User: The target is protein adenylyltransferase.

Target sequence: MTHTPRIPIPHTEIAAFCRKYDIRSLALFGSVLREDFTPESDIDILIEFEEGRTHGFFIIFTMEEELSKLFGGRKIDIRTPEELSRHFRDDVLDSCEVCYKAS

Starting minibinder: PSPEERALTEEALRGADRIIAEYDRLKAAGAVDVEETKAKGDKLDEEEAERAKRLGLDPSAMLAAFRPVLRPFYRRMKQ

Co-folded model of the target and the binder:
Amino acid sequence: MTHTPRIPIPHTEIAAFCRKYDIRSLALFGSVLREDFTPESDIDILIEFEEGRTHGFFIIFTMEEELSKLFGGRKIDIRTPEELSRHFRDDVLDSCEVCYKAS
Amino acid sequence: PSPEERALTEEALRGADRIIAEYDRLKAAGAVDVEETKAKGDKLDEEEAERAKRLGLDPSAMLAAFRPVLRPFYRRMKQ
Repeated sequence: MTHTPRIPIPHTEIAAFCRKYDIRSLALFGSVLREDFTPESDIDILIEFEEGRTHGFFIIFTMEEELSKLFGGRKIDIRTPEELSRHFRDDVLDSCEVCYKAS
Repeated sequence: PSPEERALTEEALRGADRIIAEYDRLKAAGAVDVEETKAKGDKLDEEEAERAKRLGLDPSAMLAAFRPVLRPFYRRMKQ
């Protein structure tokens, strides 16, 4: 309730995206959950891949392009938990809005 | 980072730089093929992921080194 996204969330399309890329969870964080979100703001997305899945570097940016289409062409900034500093990571995990979680 | 992580990262960054340089040359010549460029990136990703797996490394932690190079590149390809 307190972390309501400032944009509509296309849950069905996000679920299909997550299954395609073997994603365990996808969450919004950052300004998209706050009052300072603008039409120019990037959408910050936290992704956790399925355990044991090895990932490259170029594919992340292809994924950003695909998600951008789902969010009206907005710029997407994908992060994974391991690339965040411990303190920032904890803050993000405490405040993020989960949009997809694999069963 | 370990010497192995640093070496893997540097090699992968050199590969990315080669792909970017080729894209920029082809774009200036009016001959760019964005899908072929993405396919080259996918192939490099596969090669580096296999190498990381053999070394017991997790490439997710190295993504931060690629972001300053790859995000501006992908944004240029969208234009």

Model: All structures and binding effects discussed here are computed predictions, not experimental measurements.

User: True or false: the Asp42Leu mutant binds less tightly than the starting design.

Model: True, it is predicted to bind less tightly. Asp42, on the binder's second helix, only grazes the target's Ile59, yet the mutant has no reliable bound pose. That slight contact doesn't explain the loss.

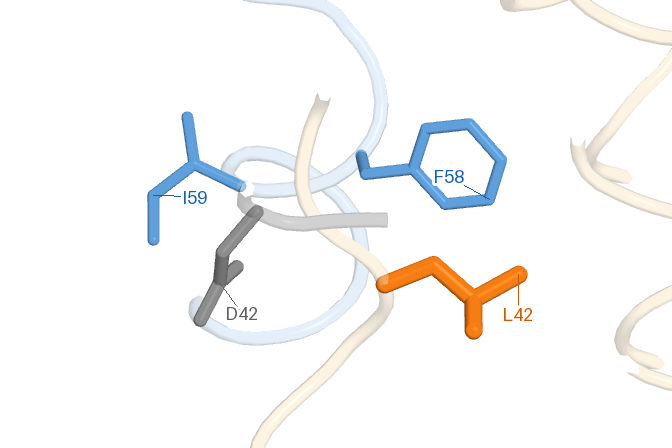
Asp42Leu overlaid on the earlier pose, with the old side chain gray, the new one orange, and target Phe58 and Ile59 blue. In every panel, a dashed line is a polar contact in that particular model; the text follows the consensus of the predictions, so the two can differ.

User: Is binding lost with Ala49Arg?

Model: No, predicted binding is preserved. Both side chains rest against the target's Thr54 from helix 2, so the added length and charge seem to find no new partner. The starting sequence remains the working design.

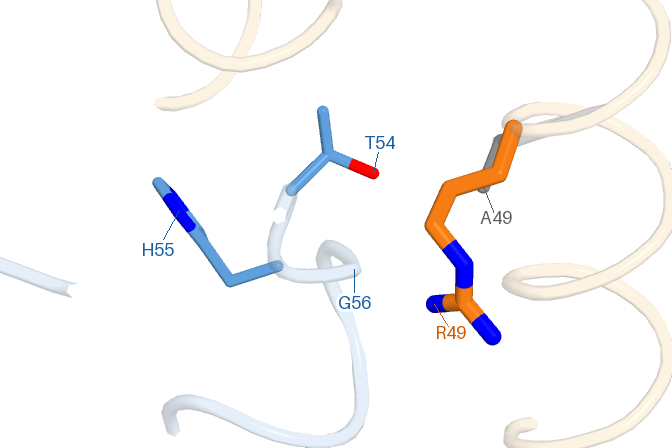
Ala49Arg beside target Thr54, His55 and Gly56.

User: How does Tyr74Asp stack up against the working design?

Model: Behind it in predicted binding. Tyr74, on binder helix 3, lies against the target's Phe58, Phe61 and Thr62. The mutant cannot be placed with confidence, probably because a short, charged side chain suits that aromatic patch poorly.

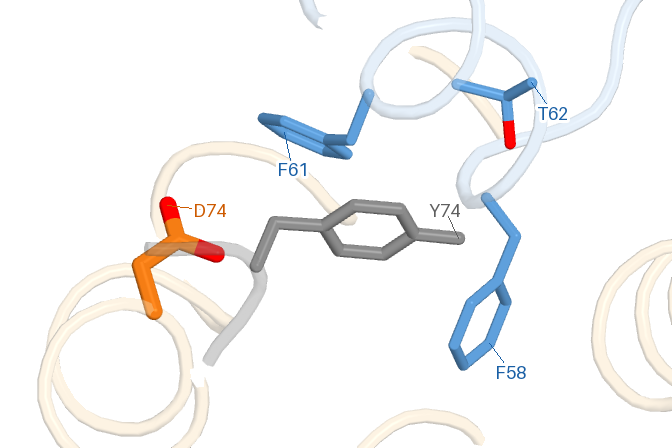
Tyr74Asp overlaid on the earlier pose, with target Phe58, Phe61 and Thr62.

User: What's the verdict on Ser60Tyr?

Model: Neutral, with modelled binding unchanged. Ser60, on binder helix 3, only brushes the target. Tyrosine reaches the target's Phe49, Thr54, His55 and Thr80 and hydrogen-bonds to the His55 backbone, but these contacts bring no evident benefit, so serine stays.

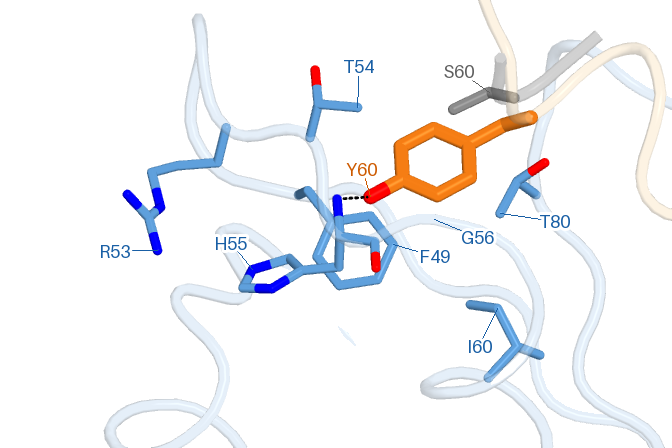
Ser60Tyr among target Phe49, Thr54, His55 and Thr80.

User: Would Arg67Asn make binding weaker or stronger?

Model: Weaker, the prediction says. From binder helix 3, Arg67 forms salt bridges with the target's Asp77 and Glu83 and a hydrogen bond to its Ile78 backbone. Asparagine lacks the charge and reach, which may be why no dependable pose emerges.

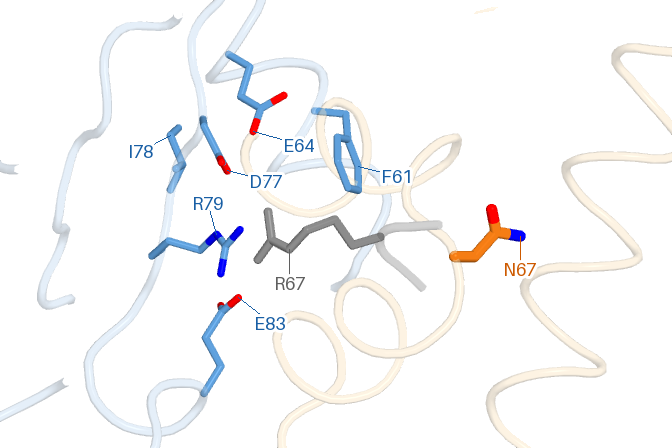
Arg67Asn overlaid on the earlier pose, with target Asp77, Ile78, Arg79 and Glu83.

User: True or false: Arg71Leu binds less tightly than the working design.

Model: True, its computed binding is weaker. One turn further along the binder, Arg71 leans on the target's Phe61 and pairs with its Glu64 and Asp77. Leucine leaves the pose uncertain, suggesting that hydrophobic contact cannot replace those salt bridges.

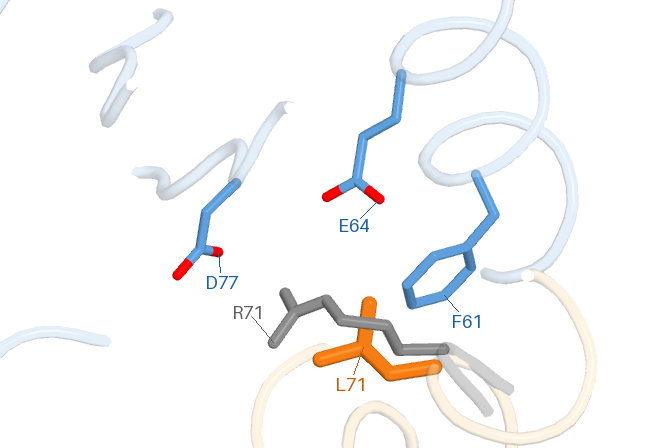
Arg71Leu overlaid on the earlier pose, with target Phe61, Glu64 and Asp77.

User: Is binding lost with Pro59Asn?

Model: No, it is expected to hold. Pro59, at the start of binder helix 3, touches the target's Thr54 and Phe57. Asparagine keeps the first contact and trades the second for a hydrogen bond to the target's His55 backbone, while binder Met62 also leaves Phe57. Gains and losses appear to cancel, and proline stays.

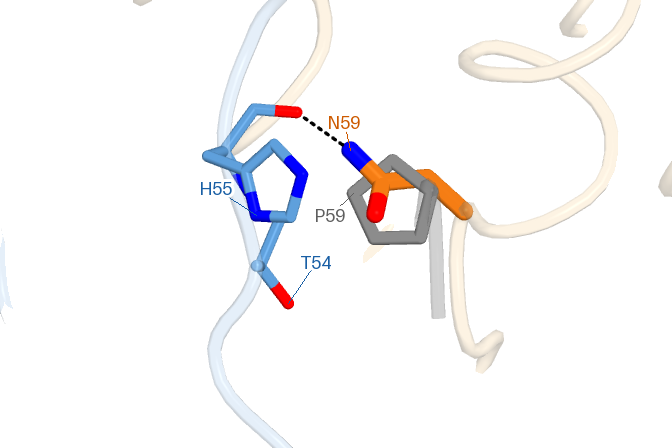
Pro59Asn near target Thr54 and His55, with the old binder overlaid on the new pose.

User: How does Ile19Tyr compare with the working design?

Model: It is ahead on predicted binding and becomes the working design. Either residue meets the target's Phe58 from helix 1, but the pose shifts. Binder Asp42 now contacts the target's Gly56 and Phe58 and hydrogen-bonds to the Phe58 backbone, while binder Ala16, Leu44 and Asp45 lose contacts with Phe58. The gain may come from this reseating more than from the ring's own contact.

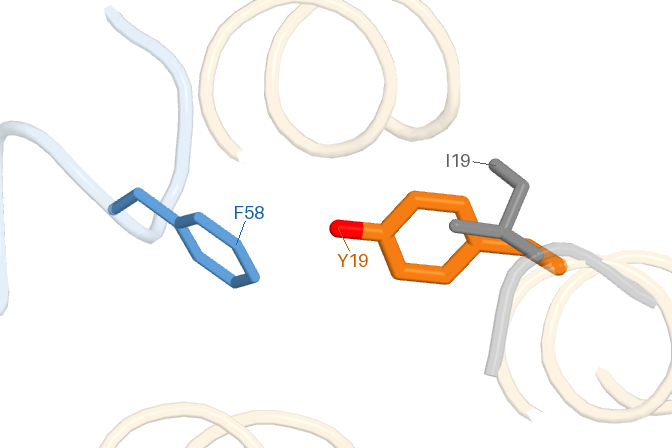
Ile19Tyr near target Phe58, with the old binder overlaid on the new pose.

User: What's the verdict on Asp45Gln?

Model: Neutral: predicted binding is about the same, and the substitution isn't kept. On binder helix 2, both residues sit against the target's Gly56 and Phe57 and hydrogen-bond to the Phe57 backbone, so the charge seems dispensable.

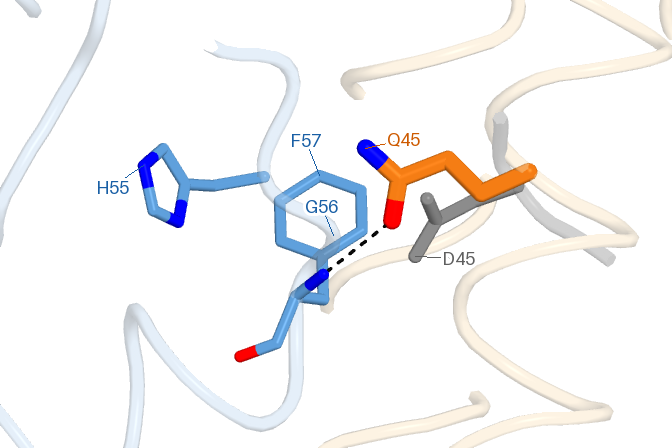
Asp45Gln beside target His55, Gly56 and Phe57.

User: Would Tyr74Asn bind more weakly or more strongly?

Model: Far more weakly, by prediction. Binder Tyr74 now covers the target's Phe58, Phe61 and Glu65 and hydrogen-bonds to its Thr62 and Glu65. Neutral asparagine, like aspartate, gives no trustworthy pose, which points to the missing ring rather than charge alone.

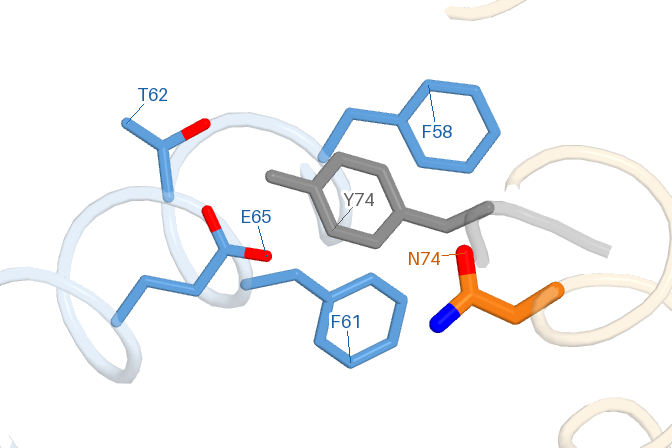
Tyr74Asn overlaid on the earlier pose, with target Phe58, Phe61, Thr62 and Glu65.

User: True or false: Leu63Phe binds less tightly than the working design.

Model: True, and the predicted drop is large. Leu63, on binder helix 3, fits against the target's Phe57, Glu82 and Glu83. The mutant has no convincing pose, perhaps because a larger, rigid ring cannot fit that space.

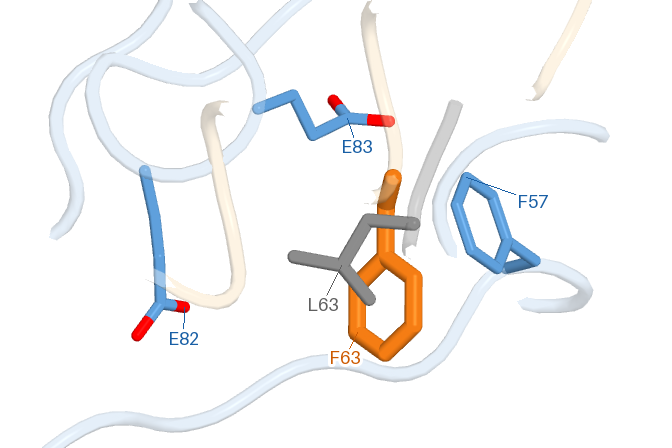
Leu63Phe overlaid on the earlier pose, with target Phe57, Glu82 and Glu83.

User: Is binding lost with Asp45Gly?

Model: No, modelled binding is preserved. Glycine gives up the hydrogen bond to the target's Phe57 and only skims the surface. The pose shifts, however, and binder Asp42 gains a bond to the target's Ile59 backbone, which may compensate. The working design keeps Asp45.

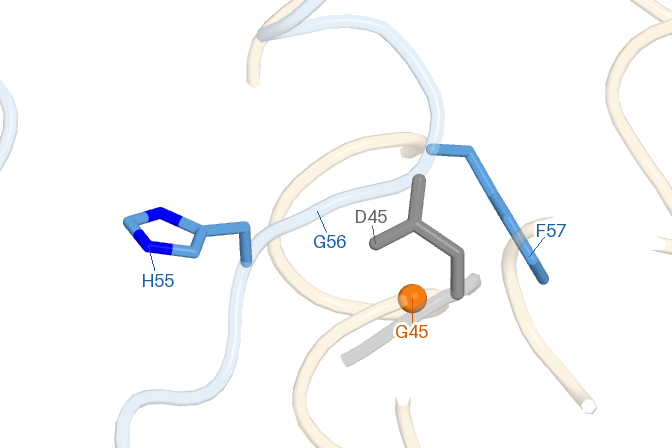
Asp45Gly near target His55, Gly56 and Phe57, with the old binder overlaid on the new pose.

User: How does Arg67Asp stack up?

Model: Far behind in predicted binding. In the working design, Arg67 bridges to the target's Glu64, Asp77 and Glu83. That acidic cluster probably repels aspartate, and the mutant finds no well-defined pose.

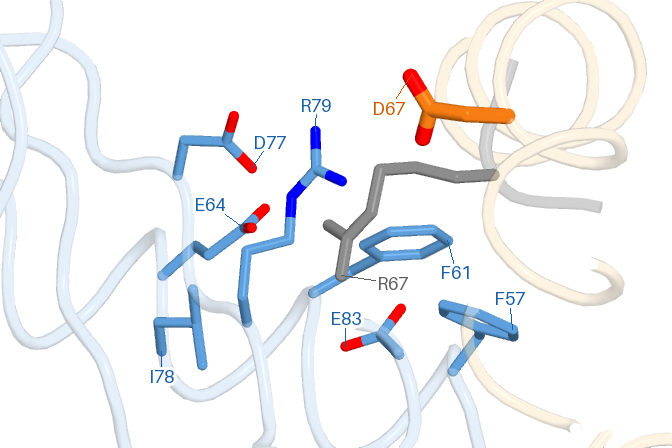
Arg67Asp overlaid on the earlier pose, with target Glu64, Asp77, Arg79 and Glu83.

User: What's the verdict on Glu46Phe?

Model: Favourable: predicted binding improves greatly, and the substitution joins Tyr19 in the working design. Glu46, on binder helix 2, touches the target's Thr54, whereas phenylalanine spans both Thr54 and His55. A broad, uncharged ring plausibly covers this loop better. Elsewhere, binder Asp42 gains a hydrogen bond to the target's Ile59 backbone, and binder Arg71 loses its salt bridge to the target's Asp77.

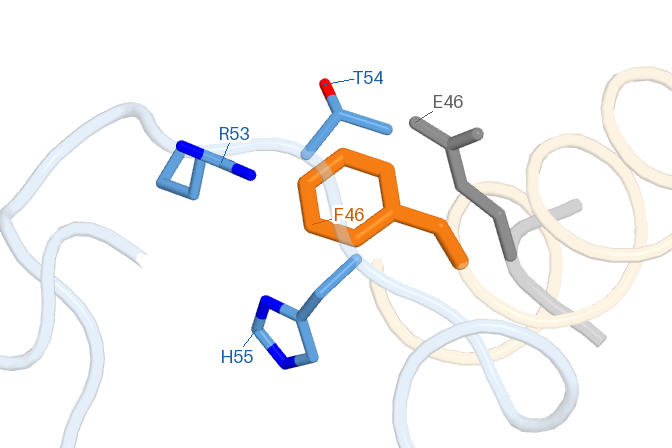
Glu46Phe beside target Arg53, Thr54 and His55.

User: Would Ser60Trp make binding weaker or stronger?

Model: Weaker, as modelled. Binder Ser60 now touches the target's Glu83, while tryptophan lies on its Leu84 and Ser85. Binder Tyr19 loses the target's Phe58, and binder Asp42 loses its Gly56 contact and Phe57 backbone bond on the target. Since tyrosine is tolerated here in the starting design, size alone may matter less than these distant disturbances.

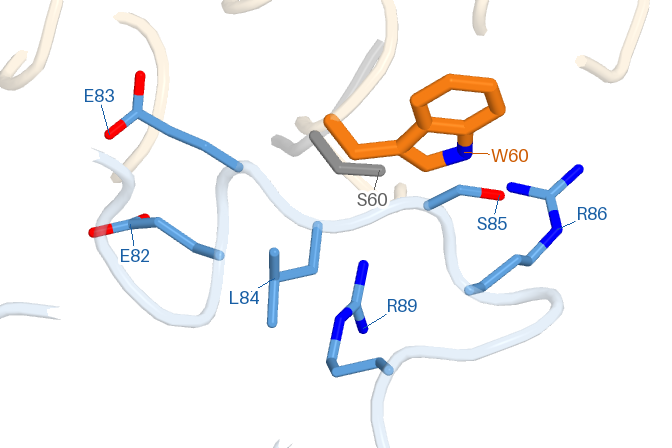
Ser60Trp near target Glu83, Leu84, Ser85 and Arg86.

User: True or false: Phe46Leu binds less tightly than the working design.

Model: True, predicted binding falls, so binder Phe46 stays. Leucine still meets the target's Thr54 and His55 and even adds Gly56. The contacts alone don't explain the drop, though a flat aromatic face may suit this loop better than a branched chain.

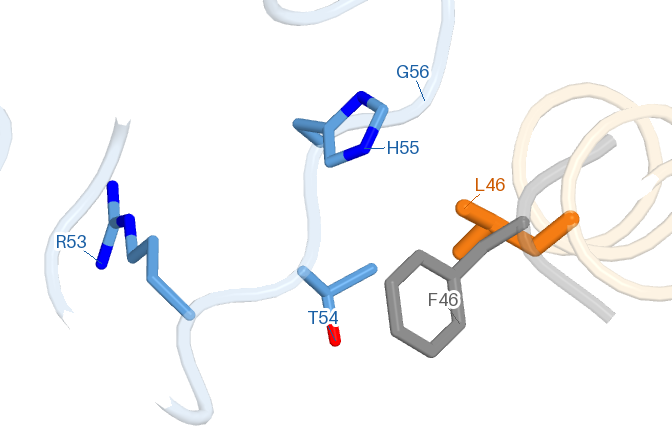
Phe46Leu beside target Arg53, Thr54, His55 and Gly56.

User: Is binding lost with Phe66Leu?

Model: No, a gain is predicted, and this mutant becomes the working design. Both residues contact the target's Phe57 from helix 3. Binder Phe46 now also reaches the target's Arg53, while binder Tyr19 leaves the target's Phe58. The smaller side chain may let the helices settle more comfortably.

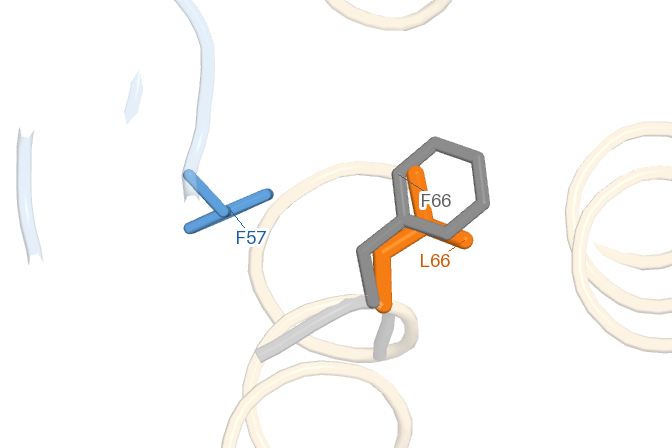
Phe66Leu beside target Phe57.

User: How does Tyr74Phe stack up against the working design?

Model: Roughly level in computed binding, so tyrosine stays. Phenylalanine keeps the packing against the target's Phe58, Phe61 and Glu65 but drops the hydrogen bonds to its Thr62 and Glu65. The ring therefore seems to matter more than the hydroxyl.

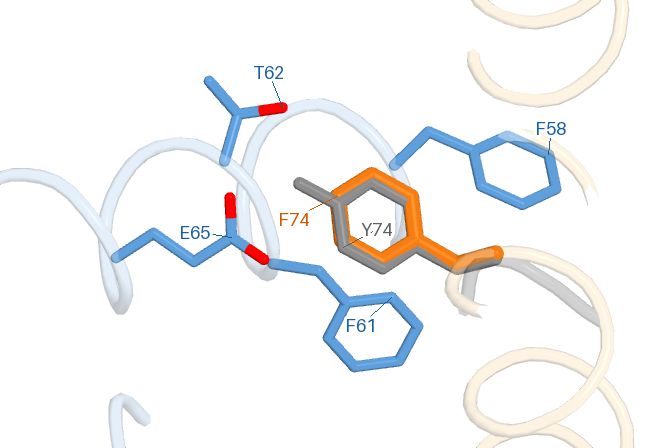
Tyr74Phe among target Phe58, Phe61, Thr62 and Glu65.

User: Which design is best overall?

Model: The one carrying Ile19Tyr, Glu46Phe and Phe66Leu, which is predicted to bind far better than the start.

Its sequence: PSPEERALTEEALRGADRYIAEYDRLKAAGAVDVEETKAKGDKLDFEEAERAKRLGLDPSAMLAALRPVLRPFYRRMKQ

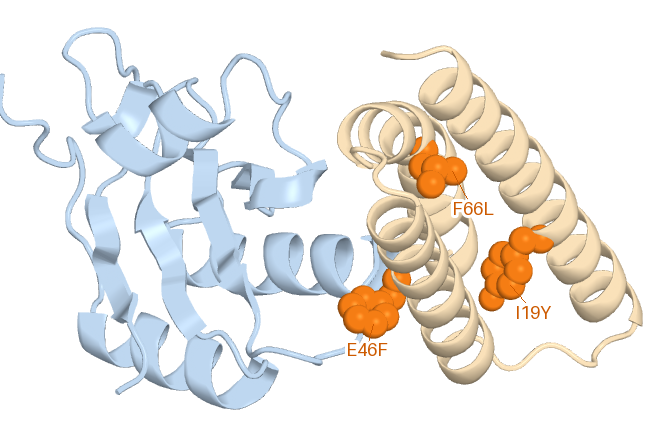
The whole final complex, with the target pale blue, the binder pale orange and the side chains changed from the start as orange spheres.

User: What does this target want from a binder?

Model: The predictions favour hydrophobic cover for the target's Phe57, Phe58 and Phe61, with positive charge facing the acids alongside. On binder helix 3, that means an aromatic ring at 74, leucine rather than phenylalanine at 63 and 66, and arginines at 67 and 71 towards the target's Glu64, Asp77 and Glu83.

On binder helix 2, they favour phenylalanine at 46 against the target's Arg53 to His55 loop, and aspartate at 42 to hydrogen-bond with the target's backbone from Phe57 to Ile59. Tyrosine at binder position 19 helps when introduced, although its direct contact is absent from the final complex.

Binder positions 45, 49 and 59 tolerate the substitutions tried without gaining from them. The predictions argue against small polar residues at 74, asparagine or especially aspartate at 67, leucine at 42, 46 or 71, and tryptophan at 60.